Researcher: A loop tryptophan stands out at the site on our target, a metal-binding protein from Bacillota.

The target sequence is: MWHYKRKNTGERKMDFIEEAKKLGFSDAAVMKTDKLVFVPEYRVFCEENACGNYDKNPACPPESGTVEEMKERALGYENTLVLQTTQDRLMDYRKAKLAHNKLTEQFAEKMKECGKTDLLIMSAGPYKHNSCMSAYCVDAQKMADAVGMQCWTNDGKFRYFSQILFRE

The starting nanobody is: EVQLVESGGGLVQAGGSLRLFCAASGFTVSNSSMAWLRQAPGKRREWVALITTGGTTRYAKSVKDRFTISRDNAKNTVSLQMNSLKPEDTAIYFCAKLDPDGPVKAISWGQGTQVTVSS

Structure prediction before any mutation:
Amino acid sequence: MWHYKRKNTGERKMDFIEEAKKLGFSDAAVMKTDKLVFVPEYRVFCEENACGNYDKNPACPPESGTVEEMKERALGYENTLVLQTTQDRLMDYRKAKLAHNKLTEQFAEKMKECGKTDLLIMSAGPYKHNSCMSAYCVDAQKMADAVGMQCWTNDGKFRYFSQILFRE
Amino acid sequence: EVQLVESGGGLVQAGGSLRLFCAASGFTVSNSSMAWLRQAPGKRREWVALITTGGTTRYAKSVKDRFTISRDNAKNTVSLQMNSLKPEDTAIYFCAKLDPDGPVKAISWGQGTQVTVSS
């Protein structure tokens, strides 16, 4: 069993960033949740229902909440673990997204085994009972910039992100 | 096979205009959210403009009121009208098809077209 570790305080032994990379994420970082940028106008992308989940999936708007309700839910967690996978551009994006979400689910379970039992997951697209970053209206480019990650590149790769929000 | 081919880039004086075109094949542009992205020298790629399946448009703050994204369903193309160009608009511009359910996320894009704005 891994010991808990927090890089900045030394209070816990689990190094979330290194353990996420060992599990298979191409990058991982922790930031304060209140540094996320929420763009209420992005709700229109859910309302136009290109993915088919609007008003059908309880994890999606409107049942998941208003923009303000979901923002306040997220801000109830002080920290967010930003998780990235990188995939070959030729891979079916739906398979890449599913693999990313399975990996995020696996890591959330590891965090729970190490005592972090109250987590909020923002998945890459809706996944099981988790709302996606789009439902929270998170600006993913500004999130990636804040932690020094590439969001979009011209290198023959594409990337998926998720977040696991946690308390101190 | 999804393909996106950008054209219409070039050299233009500050204050001038250009119109970029994106020819799509392998899918119908009206069935996807589409975007223009750009990458300036030494900078990260950024969103410039997008158009949703329902026709709603959005623009980055830096280009709002100067750029217009539009879609021609008969030709299966997306275009970007760029007016009042500034040197800071110099970049490679990419046309992109977006993931319908992730964060605002490009899943296919073209090779790009160079726009250079001289002072």

How do they meet?

Modeller: That tryptophan, target W152, lies against binder framework residues L37, R45, F94 and W109, plus A106 in the CDR3 loop. CDR2 covers target V44, F45 and E48, while CDR3 also reaches target Y93, K97 and Y160. All structures and binding effects here are computed, reflecting a prediction model's assessment of the interface rather than measurements.

Researcher: What does G55A/A106D do to the binder?

Modeller: It is predicted to diminish binding greatly. G55 has no stable contact, while A106 rests on target W152; the mutant cannot be placed reliably. A charge beside that ring may be costly, but neither mutation is isolated. The start remains the working design.

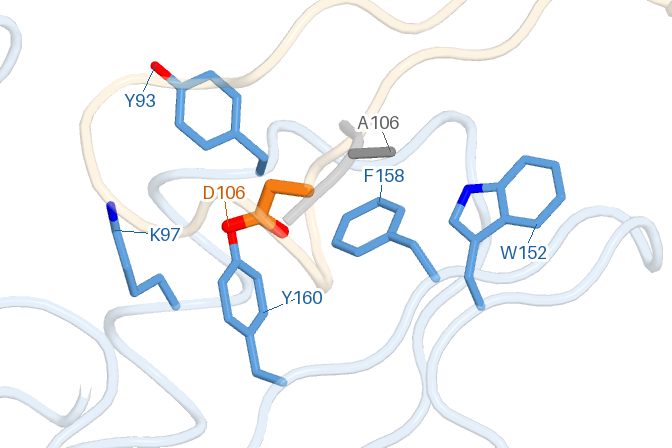
A106D overlaid on the earlier pose near target W152 and F158, with the old side chain gray, the new orange and target residues blue. These views use one predicted model apiece and draw its polar contacts as dashes; only those that persist from model to model count as bonds in the text.

Researcher: And G54L, in CDR2?

Modeller: Computed binding is essentially unchanged. Glycine grazes target E48, whereas leucine lies against it and adds a backbone hydrogen bond. The extra contact brings no evident benefit, so glycine stays.

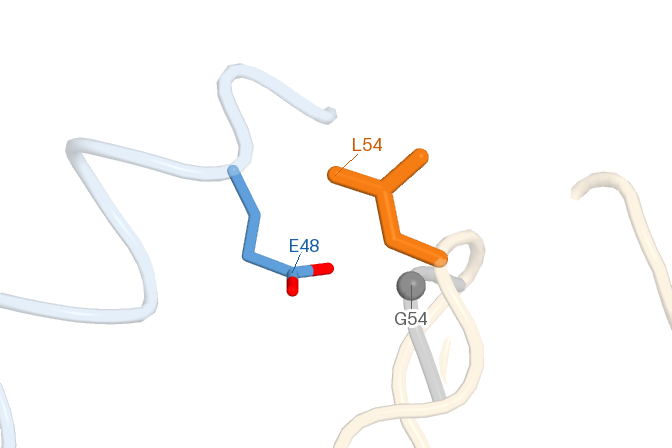
G54L beside target E48.

Researcher: What about P100I/G102F, in CDR3?

Modeller: This candidate is predicted to bind more tightly and becomes the working design. Isoleucine keeps proline's contact with target A50 but loses Y93. Where glycine only brushes target S134, phenylalanine nestles against A124, G125, M133 and Y160. Filling that space plausibly helps, though the result belongs to the pair.

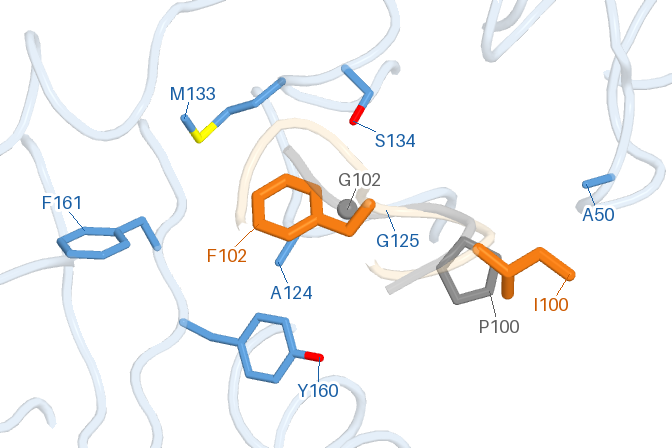
P100I/G102F with target A50, A124, G125, M133 and Y160.

Researcher: How does D101W/I107M fare?

Modeller: Computed binding goes down sharply, so both are dropped. In the working design, D101 touches target C51 and forms a salt bridge with K97, while I107 leans on target Y93. The mutant has no trustworthy placement; lost charge pairing and added bulk are possible causes.

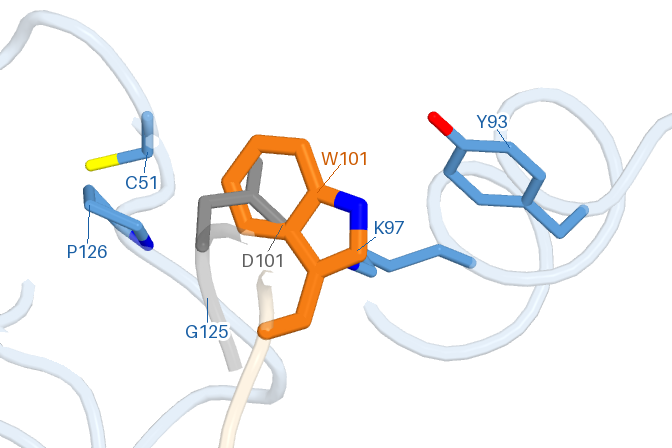
D101W near target C51, K97 and P126.

Researcher: What about T52Y alone?

Modeller: It is expected to hurt badly. This CDR2 threonine fits against target V44, F45 and E48, hydrogen bonding to the glutamate. Tyrosine yields no dependable pose, perhaps because its ring is too large so near the helix. Threonine stays.

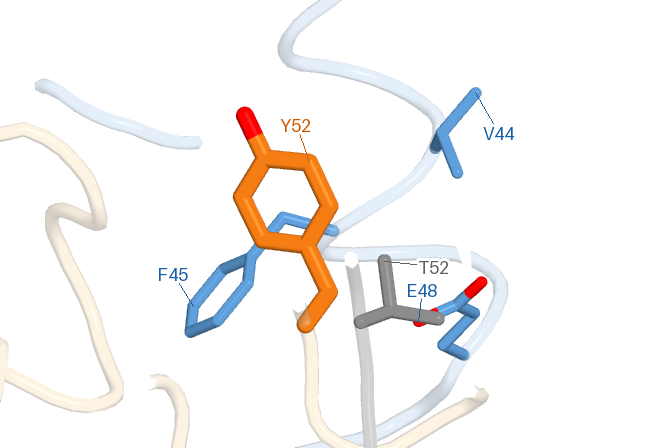
T52Y with target V44, F45 and E48.

Researcher: And D101E?

Modeller: Predicted binding holds about level. Glutamate preserves the contact with target C51 and the K97 salt bridge and also reaches P126, while binder T52 loses its hydrogen bond to target E48. Either acid seems acceptable, and aspartate is retained.

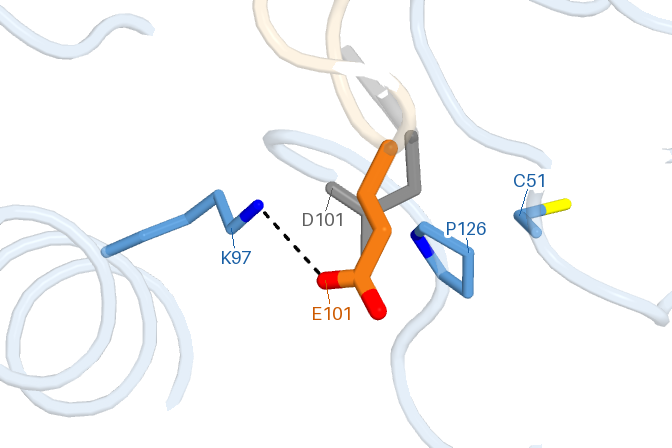
D101E with target C51, K97 and P126.

Researcher: What happens with A106Y?

Modeller: The candidate is predicted to bind more weakly and is set aside. Tyrosine touches target W152 as alanine does, but binder D99 loses its contact with target Y93 and hydrogen bond to Y160. The larger residue may disturb the rest of CDR3.

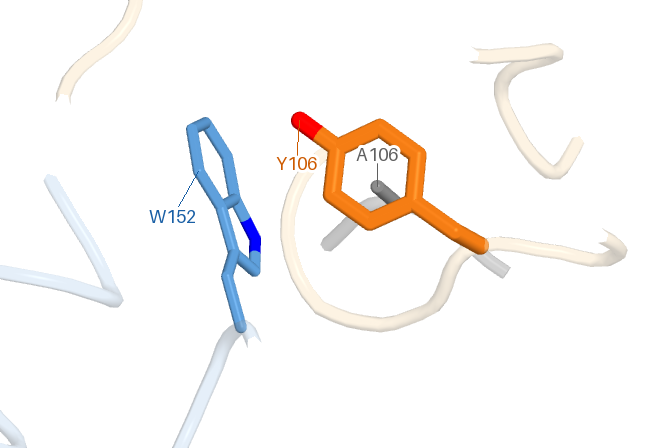
A106Y beside target W152.

Researcher: And T52R/V104E?

Modeller: Computed binding goes down steeply, so neither is kept. Arginine replaces threonine's hydrogen bond to target E48 with a salt bridge and bonds to the F45 backbone, but loses V44. In CDR3, valine sits against target Y42, M133 and S134, whereas glutamate only skims its surroundings. Lost nonpolar packing may outweigh the new charge pair, although either mutation could be responsible.

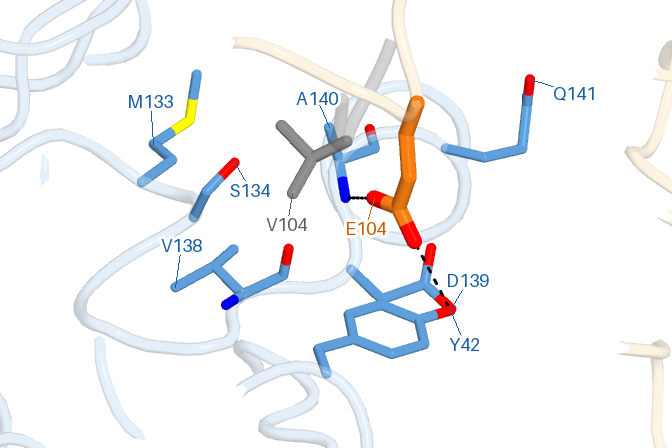
V104E near target Y42, M133, S134 and Q141.

Researcher: What does K105Q do?

Modeller: It is predicted to boost binding and joins the working design. Both residues hydrogen bond to the backbone of target R159, but glutamine rests against Y160 where lysine rests against R159 itself. Removing a positive charge beside an arginine while keeping the bond is a plausible explanation.

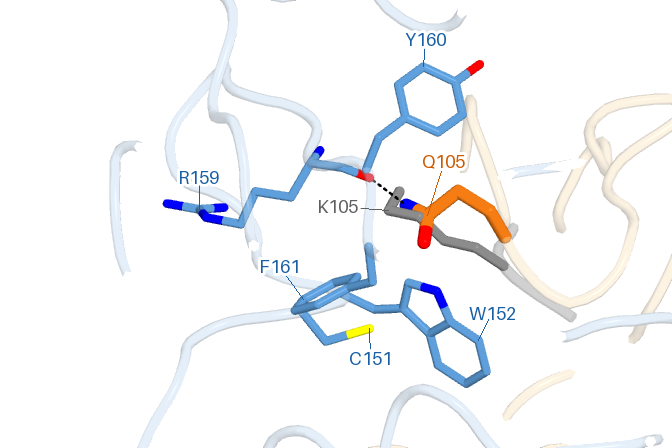
K105Q with target W152, R159 and Y160.

Researcher: How about P103D/V104H?

Modeller: The pair is expected to hurt and is not adopted. Proline's contacts with target F45 and S134 give way to an aspartate hydrogen bond with the G125 backbone. Histidine meets target F45 instead of valine's partners, Y42 and S134. The binder moves and its D99 loses target Y93, K97 and Y160, suggesting that the original pair helps position the loop.

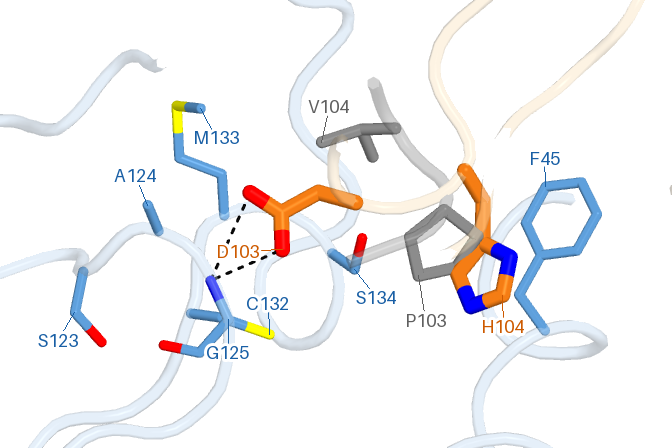
P103D/V104H near target F45, G125 and S134.

Researcher: And R58E/F102S?

Modeller: Computed binding goes down, and the working design stands. In CDR2, glutamate loses arginine's contact with target V44 and puts an acid beside E41. Serine merely brushes target S134, vacating phenylalanine's place against A124, G125, M133 and Y160. Charge repulsion and lost packing could both contribute.

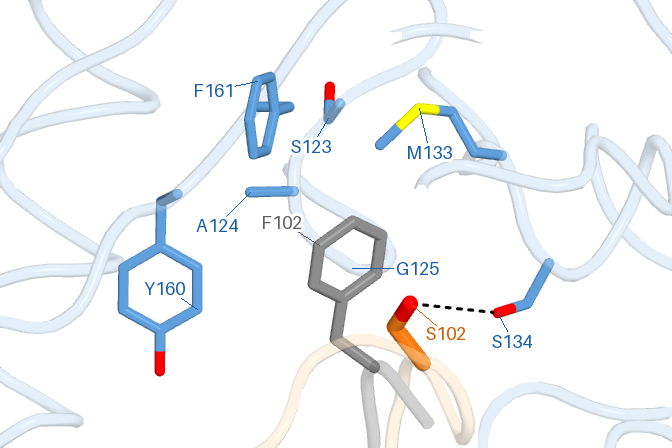
F102S with target A124, M133, S134 and Y160.

Researcher: What about S33N/I100R?

Modeller: This candidate is predicted to bind much more tightly, and both mutations carry forward. In CDR1, asparagine touches target F45 as serine does. Arginine swaps isoleucine's packing against target A50 for a hydrogen bond to its backbone, though it also approaches the positively charged target R94. These contacts do not readily explain so large a gain or show which mutation supplies it.

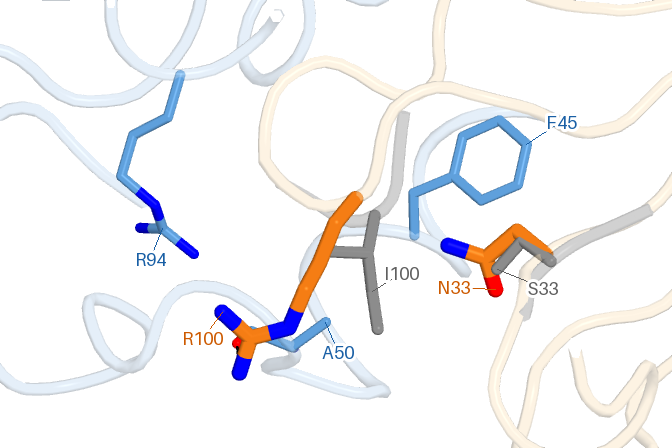
S33N/I100R with target F45, A50 and R94.

Researcher: How does R58S/D99N compare?

Modeller: It is predicted to diminish binding severely and is discarded. Arginine lies along target E41 and V44; serine scarcely reaches E41. Asparagine gives up aspartate's salt bridge to target K97 and hydrogen bond to Y160, touching F158 as the binder shifts. The acid may anchor CDR3, but its effect is not isolated.

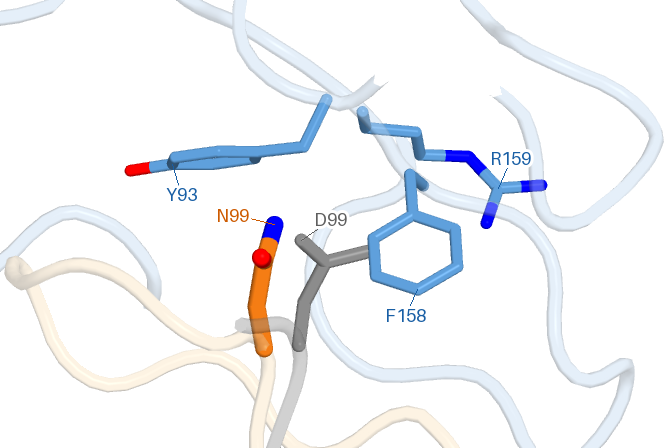
D99N near target Y93, F158 and R159, with the old binder overlaid on the new pose.

Researcher: And L50N/F102Y?

Modeller: Computed binding goes down a long way, so neither stays. CDR2's leucine covers target Y42 and F45, while asparagine hardly meets F45. Tyrosine keeps most of phenylalanine's partners, trading target G125 for F161 and a hydrogen bond to its backbone. Stripping nonpolar cover from the aromatic patch looks costly, though the added hydroxyl may matter too.

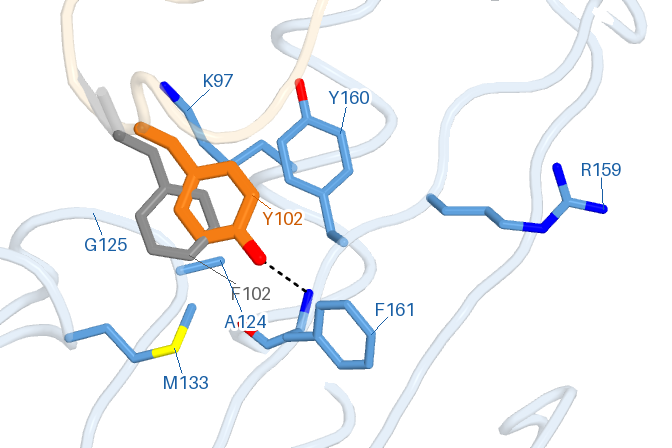
F102Y with target A124, M133, Y160 and F161.

Researcher: What does A106N do?

Modeller: It is expected to hurt greatly. Asparagine exchanges alanine's contact with target W152 for a hydrogen bond to the R159 backbone, and binder D99 loses its salt bridge to target K97. Together with the aspartate and tyrosine candidates, this suggests that the position suits something small and nonpolar. Alanine stays.

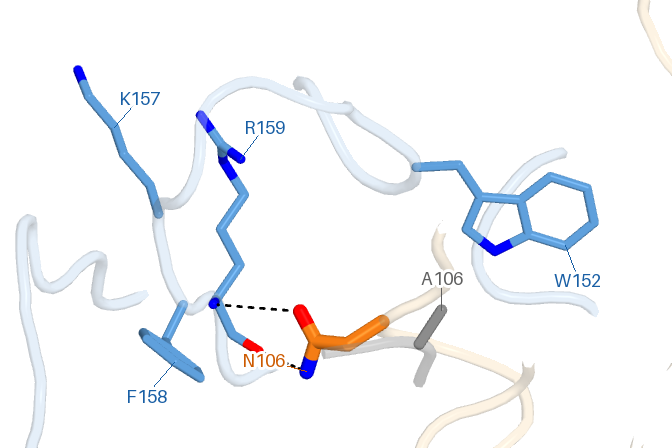
A106N near target W152 and R159.

Researcher: And T56M, in CDR2?

Modeller: No appreciable change in binding is predicted. Methionine keeps threonine's contact with target V44 but loses the hydrogen bond to E48, so that bond appears dispensable here. The working design keeps threonine.

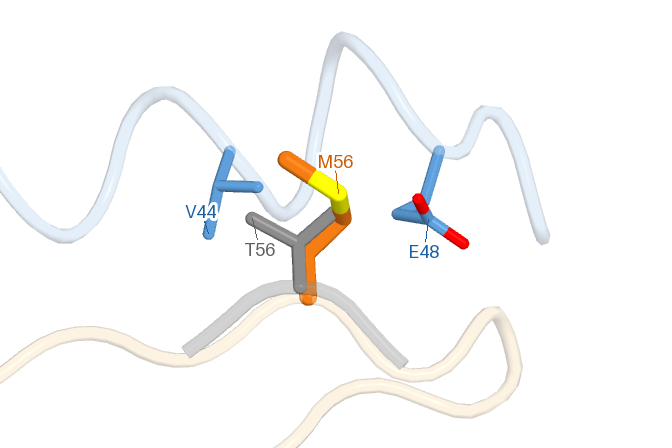
T56M with target V44 and E48.

Researcher: What about D101E/Q105P?

Modeller: The candidate is predicted to bind far more weakly and is dropped. D101 now touches target C51 and P126; glutamate adds G125 and restores the K97 salt bridge. Proline rests on target Y160 but loses glutamine's hydrogen bonds to W152 and the R159 backbone. Since D101E alone is neutral in an earlier design, suspicion falls on proline, which constrains the backbone and cannot donate hydrogen bonds.

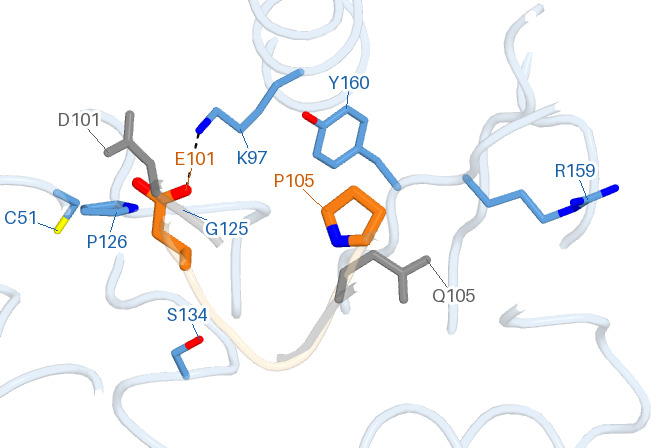
D101E/Q105P with target K97, P126, R159 and Y160.

Researcher: And D101L/P103E?

Modeller: Computed binding goes down heavily, and neither is kept. Leucine meets target F45 instead of aspartate's partners, C51 and P126. Glutamate replaces proline's packing against target F45 and S134 with hydrogen bonds to S134 and the G125 backbone. The binder repositions, and its framework W47 loses target V39 and E41, so the cost may extend beyond CDR3.

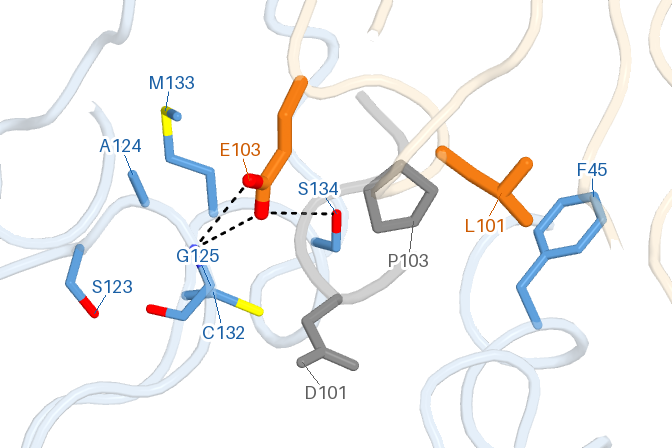
D101L/P103E near target F45, G125 and S134, with the old binder overlaid on the new pose.

Researcher: Which design comes out best overall?

Modeller: The one carrying S33N/P100R/G102F/K105Q relative to the start. It is predicted to bind much more tightly than the starting nanobody, with a confidently modelled interface.

Its sequence is: EVQLVESGGGLVQAGGSLRLFCAASGFTVSNSNMAWLRQAPGKRREWVALITTGGTTRYAKSVKDRFTISRDNAKNTVSLQMNSLKPEDTAIYFCAKLDRDFPVQAISWGQGTQVTVSS

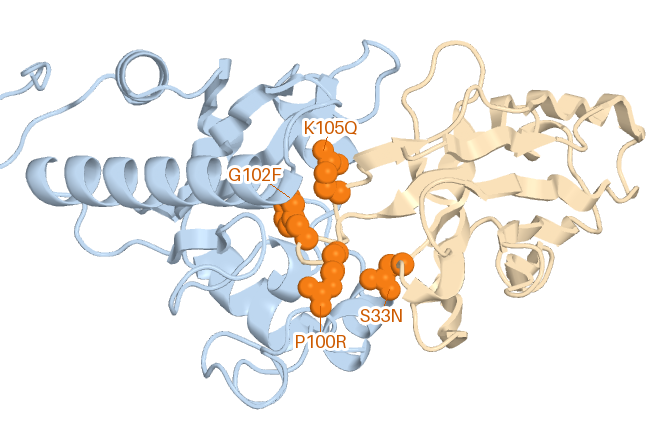
The final complex, with the target pale blue, the binder pale orange and side chains differing from the start as orange spheres.

Researcher: So what does this target want from a binder?

Modeller: The predictions favor close cover of its aromatic residues. Target W152 takes binder L37, R45, W109 and a small A106. The target helix bearing Y42 and F45 takes nonpolar binder L50 and V104, with a compact T52 alongside.

In CDR3, they favor an acid at 99 facing target K97, phenylalanine at 102 against target M133 and Y160, proline at 103, and neutral glutamine at 105 bonding to the target R159 backbone. Either acid serves at 101, and binder N33 and R100 are favored together. Many of these preferences rest on paired mutations; those at 52, 105 and 106 have single-mutation support.

They argue against bulk at binder 52, larger or polar residues at 106, probably proline at 105, and trading established nonpolar packing for new polar contacts.